The target was the DUF3168 domain-containing protein.

Target sequence: MTIPPPVSPMLAIQGAIRSLLVADAQLQTLGVSVYDYLPENVPYPFIVIGEATEVPANAHDRHGWETVPTLHVWDQYRGFKRVLQIGGRLTALLDHQPLAVPGYDHVVTRFEFAQPLTDPEPPGDIRHLVQRYRVVTAQPV

Starting minibinder: ESAEELAERIVRRYVPDATWRLKFHRRPGRYYELLVRVPGKGVPPLVDFAASQFIEEQVEAAMAEVRREAQ

Computed backbone of the complex, before any changes:
């Protein structure tokens, strides 16, 4: 059997992450909404599944991929406590956890990076947490 | 000096062969997203800055880390 053509998993990974987060009872309890686009007048707190970067990570006779989606947590709260609570749950859901990526074999998801930010707009109560996860997948043979 | 000129000057200083992309986001809050691609490395690092933090010192600190990880 010939190797199938390369097909980026980026859309499938974004959808898989969204489905996982939307279904999570602890995020629901924290009152967090999840978006892959940002509608107008979104109530805090919320998560935006942002743009990803991606490169091929081919093995012998299969197309492999390293995809790094970005998750953005936004909150209106004086301090970082709530965005860090939400971020901790995101890591628990994703780091070294299986991810059902339709059309691909999931190899691993690893927490890569987090950075809290304070939005500079007065009165300075907007908090933003950026997280990145490295998702390694392979196309089926 | 524009954000793009600052990015080129600092990125080039730390990783001479890098390519980069800079995106400014306005909503829901204001921040810069700097993608730096290091030739021969895997998925490129992205560094995010609140708009008030896209300044020479902070970009240099981020690029020092990118260089360290590229070794």

All structures and outcomes here are computational predictions, and none was confirmed by experiment.

## Step 1: G40S

With G40S, the design ranked worse, and the starting sequence remained the baseline. The binder's Gly40 lay in a loop without steady contact with the target, yet the serine variant could not be placed with confidence. The contacts did not explain this, although the loop may have needed the backbone freedom of glycine.

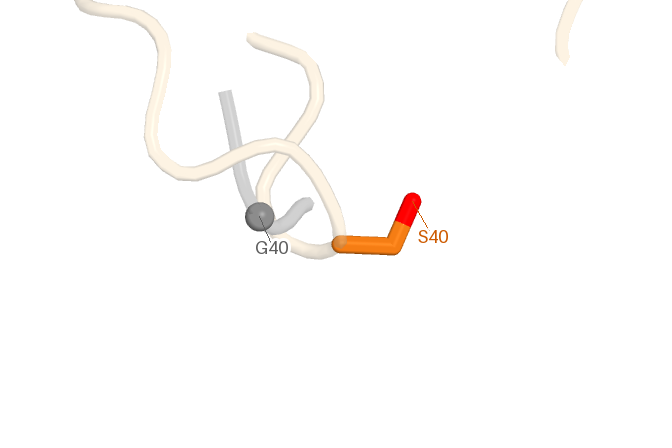
G40S laid onto the baseline pose, with the old side chain gray and the new one orange; target residues, blue in close-ups, are too distant to appear here. Throughout, dashed lines are the polar contacts of just the one model drawn; the text follows the consensus of the predictions, so the two can differ.

## Step 2: R27M

The loop mutation R27M decreased predicted affinity and was dropped. The binder's Arg27 had rested against the target's Leu38 and formed hydrogen bonds to the backbone of Leu38 and Pro39. Methionine offers a long, nonpolar side chain that cannot donate such bonds, which may be why the variant had no reliable pose.

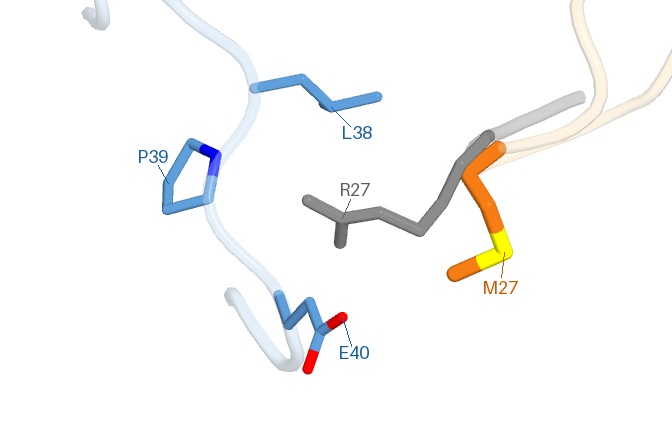
R27M beside target residues Leu38, Pro39 and Glu40.

## Step 3: Y31M

Y31M left the design less likely to bind, by the model, so tyrosine stayed. From the binder's second strand, Tyr31 had nestled against the target's His72, Trp74 and His128. With methionine the placement became uncertain, suggesting that a flexible chain was a poor substitute for a flat ring among these aromatic side chains.

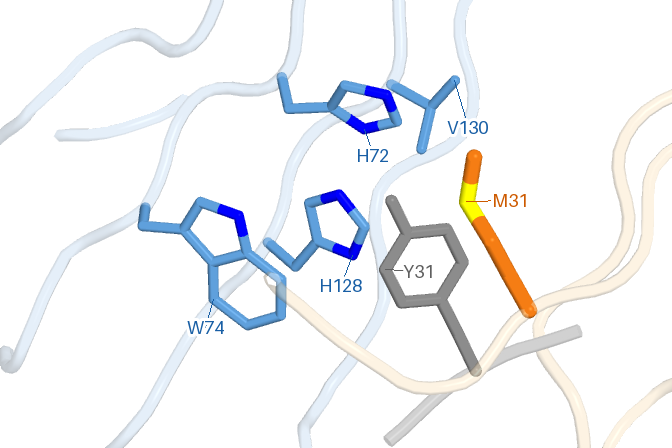
Y31M with target residues His72, Trp74, His128 and Val130.

## Step 4: I10V

Predicted affinity increased with I10V, and this variant became the baseline. Neither isoleucine nor valine at this position in the binder's first helix made a lasting contact with the target. Elsewhere, the binder's Arg30 stopped packing against the target's Glu121, so the contacts offered no explanation for the gain.

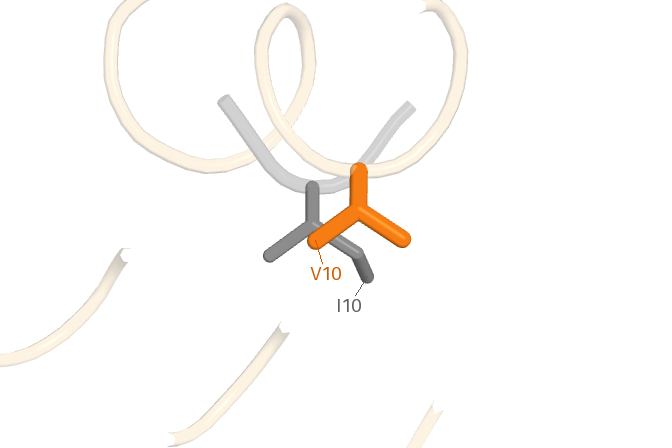
I10V, with no target residue near enough to be drawn.

## Step 5: K23Y and S52M

Together, K23Y and S52M ranked far worse, and neither was kept. Lys23, in the binder's first strand, had formed a salt bridge with the target's Glu51, while the binder's loop residue Ser52 had leaned on the target's Pro120. The variant yielded no trustworthy complex. Either the lost charge or the added bulk in the loop could have been responsible.

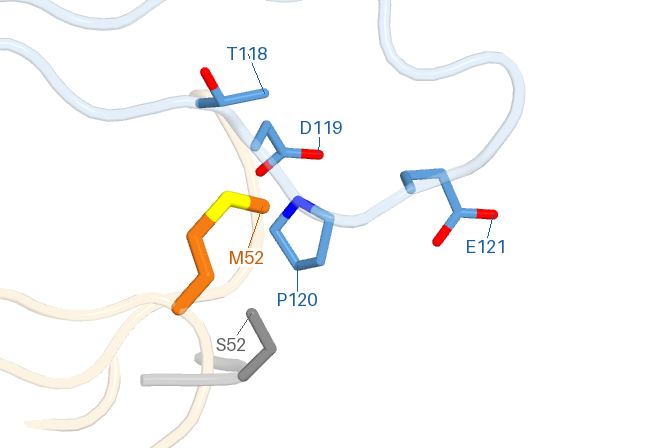
S52M laid onto the baseline pose, near target residues Thr118, Asp119, Pro120 and Glu121.

## Step 6: L35V

L35V lowered predicted affinity and was set aside. Leu35, in the binder's second strand, had only grazed the target's Thr53, but the valine variant lacked a dependable pose. So light a contact hardly accounted for the result, and leucine may also have supported the binder's own fold.

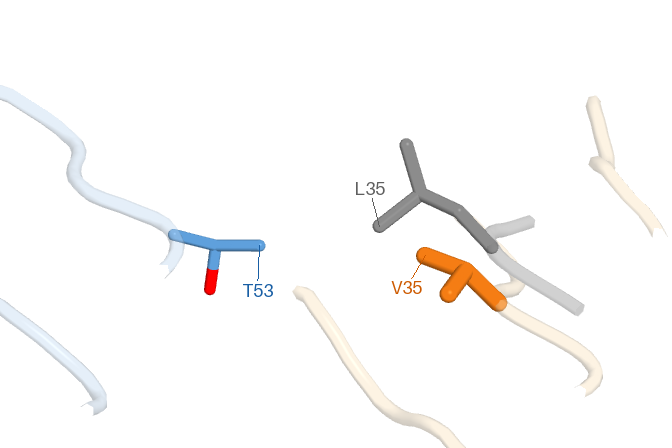
L35V next to target residue Thr53.

## Step 7: P44A

By the model, P44A made the design more likely to bind, and it was carried forward. In the binder's third strand, proline had brushed the target's Thr53 and Val55, whereas alanine brushed Thr53 alone.

Farther away, the binder's Pro28 gained packing against the target's Tyr44, as did the binder's Ala50 against the target's Asp119. The binder also lost a backbone hydrogen bond from Arg30 to that aspartate, and its Ser52 left the target's Pro120. Proline constrains a strand, so its removal may have let the binder settle differently.

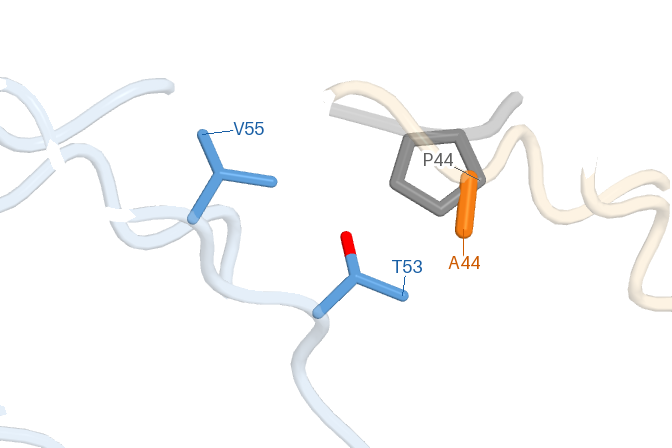
P44A with target residues Thr53 and Val55.

## Step 8: L46I

The L46I variant ranked better and became the baseline. Leu46, in the binder's third strand, had lain against the target's Arg132 and made a backbone hydrogen bond to it. Isoleucine preserved these interactions and added packing against the target's Thr53, while the binder's Tyr31 gained contact with the target's Leu117. Isoleucine branches close to the backbone and generally suits strands, which plausibly improved the fit here.

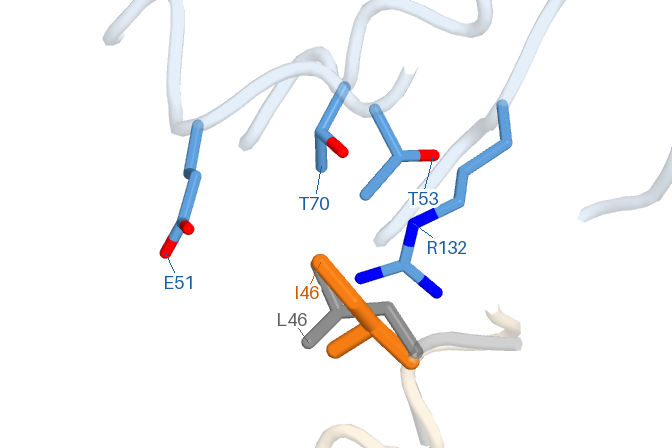
L46I among target residues Glu51, Thr53, Thr70 and Arg132.

## Step 9: V15L

Predicted affinity was essentially unchanged by V15L, and the baseline kept valine. This binder loop position had no persistent contact with the target before or after, consistent with a conservative exchange that the interface scarcely felt.

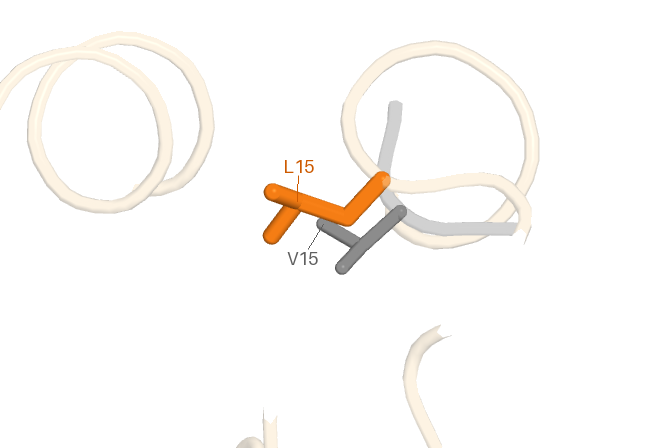
V15L, with no target residue close enough to show.

## Step 10: A51M

A51M caused a large decrease in predicted affinity and was discarded. The binder's loop residue Ala51 had lightly touched the target's Asp119, and methionine instead skimmed the neighbouring Pro120.

The binder's Asp48 gained a backbone hydrogen bond to the target's Gln115. However, binder residues Arg21 and Arg30 lost their salt bridges to the target's Glu51 and Asp119, respectively, and the binder's Pro28 came away from the target's Tyr44. The larger side chain seemed to have shifted the interface without finding useful packing of its own.

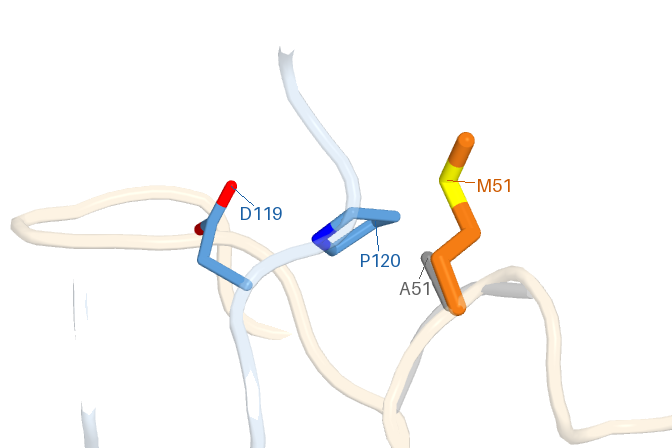
A51M beside target residues Asp119 and Pro120.

## Step 11: P45E and A64E

The combination of P45E and A64E increased predicted affinity, and both entered the baseline. Pro45, in the binder's third strand, had made no steady target contact, and glutamate there just reached the target's Thr53. Position 64, in the binder's second helix, stayed out of regular contact.

Nearby, the binder's Ala44 now packed against Thr53, while its Val43 withdrew from the target's Thr53, Glu54 and Val55. Removing another strand proline may have helped, but the mutations were not tried separately, so neither could be credited.

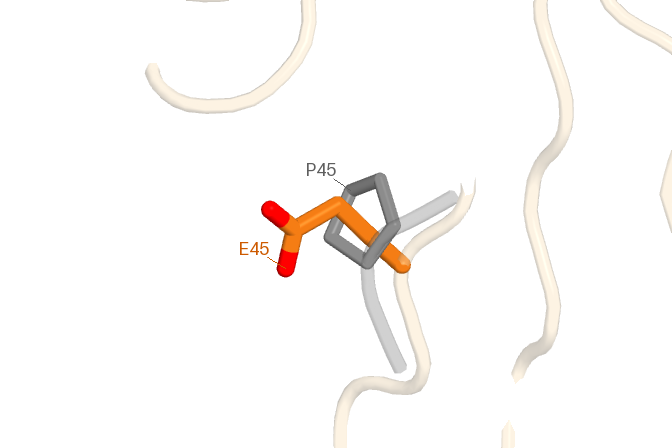
P45E, with no target residue within drawing distance.

## Step 12: R30H and D48R

With R30H and D48R, the design was far less likely to bind, by the model, and the baseline stood. The binder's loop residue Arg30 had formed a salt bridge with the target's Asp119 and rested on its Glu121. Asp48, in the binder's third strand, had packed against the target's Val130 and paired with its Arg132.

No convincing pose emerged for the variant. Histidine is shorter than arginine and mostly uncharged, while an arginine at position 48 would face a like charge. Both changes could have spoiled the charge pairing, though their separate effects were unknown.

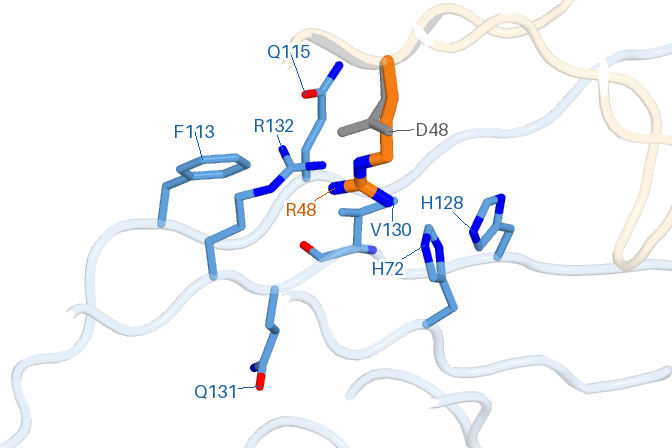
D48R laid onto the baseline pose, with target residues including Gln115, Val130 and Arg132.

## Step 13: Y31I

Y31I ranked far worse and was not retained. The binder's Tyr31 had contacted the target's His72, Trp74, Leu117 and His128, of which isoleucine kept only Trp74 and His128. The binder's Ser52 also lost a backbone hydrogen bond to the target's Asp119. As with methionine, hydrophobicity alone appeared insufficient to replace the broad tyrosine side chain.

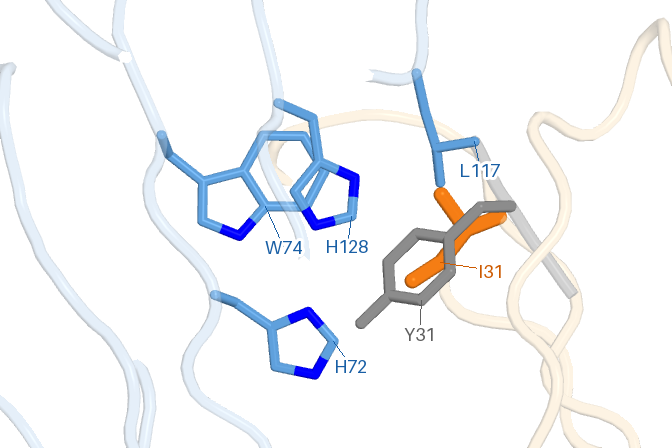
Y31I with target residues His72, Trp74, Leu117 and His128.

## Step 14: R27Y

Predicted affinity fell sharply with R27Y, so arginine remained. In this baseline, the binder's Arg27 had a salt bridge to the target's Glu40 as well as its hydrogen bonds to the backbone of Leu38 and Pro39. Tyrosine still lay against Leu38, but lost the salt bridge and bonded instead to the target's backbone at Asn41 and Val42.

In the binder's third strand, Val43 gained contact with the target's Thr53, Val55 and Val68, while binder residues Ala44 and Ile46 lost packing against the target's Thr53 and Glu51, respectively. Taken with R27M, this suggested that the site favored arginine's charge and hydrogen bonding over a neutral replacement.

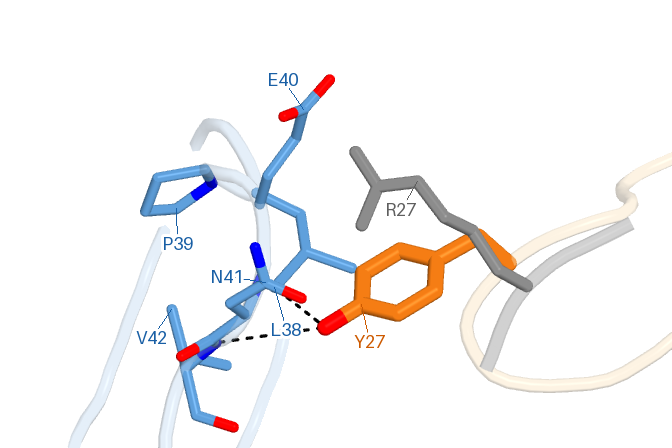
R27Y along target residues Leu38, Pro39, Glu40, Asn41 and Val42.

## Step 15: P28Y and S52Y

The loop mutations P28Y and S52Y made binding far less likely, by the model, and were dropped. The binder's Pro28 had fitted against the target's Leu38, Tyr44, Phe46 and Trp74, and the binder's Ser52 had made a backbone hydrogen bond to the target's Asp119. The variant could not be positioned reliably. Tyrosine may have crowded either site, or the loss of proline may have loosened its loop.

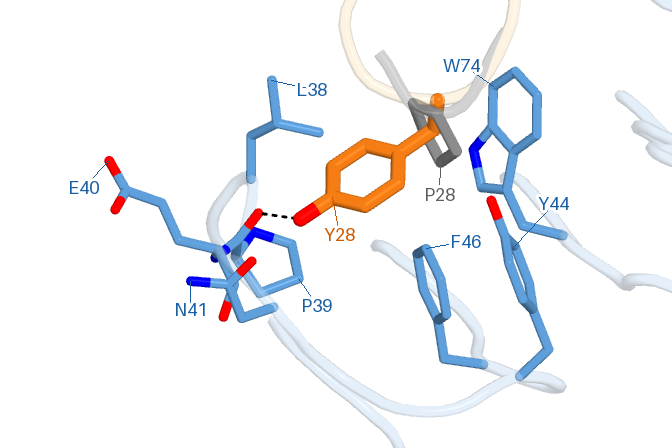
P28Y with target residues including Leu38, Tyr44, Phe46 and Trp74.

## Step 16: Y31H and A51S

The design carrying Y31H and A51S ranked far worse, leaving the baseline unchanged. The binder's Tyr31 had covered the target patch around Trp74, and the binder's Ala51 had made a backbone hydrogen bond to the target's Asp119. The variant's pose was too uncertain to assign contacts. A smaller, more polar ring might have covered the patch less well, but an effect of the serine could not be excluded.

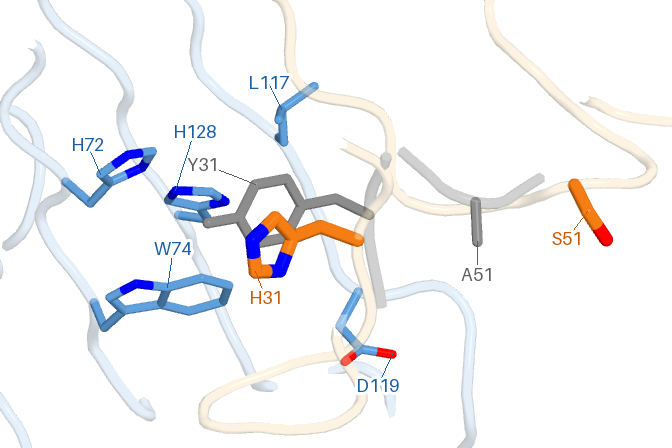
Y31H and A51S with target residues His72, Trp74, Leu117, Asp119 and His128.

## What the predictions favored

The best design carried I10V, P44A, P45E, L46I and A64E. It ranked far better than the start and had a confidently predicted interface.

Final sequence: ESAEELAERVVRRYVPDATWRLKFHRRPGRYYELLVRVPGKGVAEIVDFAASQFIEEQVEAAMEEVRREAQ

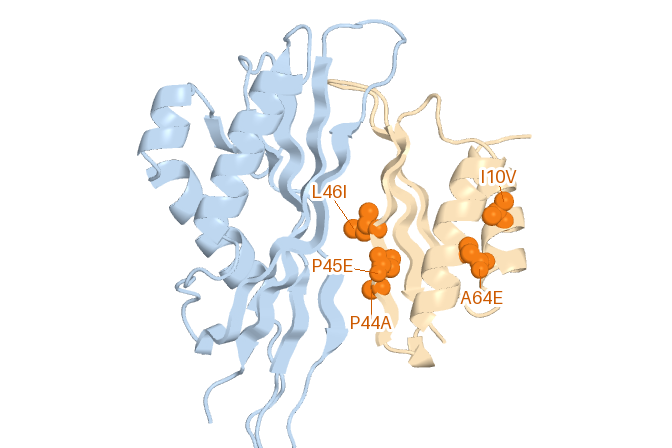
The final complex, with the target pale blue, the binder pale orange and the side chains that differ from the start as orange spheres.

Against the target's aromatic surface, the predictions favored tyrosine at binder position 31, spanning His72, Trp74, Leu117 and His128. A compact proline at binder position 28 met the adjoining Leu38, Tyr44, Phe46 and Trp74. Complementary charges accompanied this packing: binder arginines 21, 27 and 30 paired with the target's Glu51, Glu40 and Asp119, respectively, and the binder's Asp48 with the target's Arg132. Of these charged positions, only 27 was tested alone.

In the binder's third strand, the predictions preferred alanine to proline at 44 and isoleucine to leucine at 46, both against the target's Thr53, with Ile46 keeping its backbone hydrogen bond to the target's Arg132. Small residues at binder positions 51 and 52 accommodated backbone hydrogen bonds to the target's Asp119.

The changes to avoid, by the model, were replacing the binder's Tyr31 or Arg27, adding bulk at 51, shortening Leu35 and giving up Gly40. Evidence from paired mutations also argued, less directly, against large side chains at 28 or 52 and against removing or reversing the charges at 23, 30 or 48.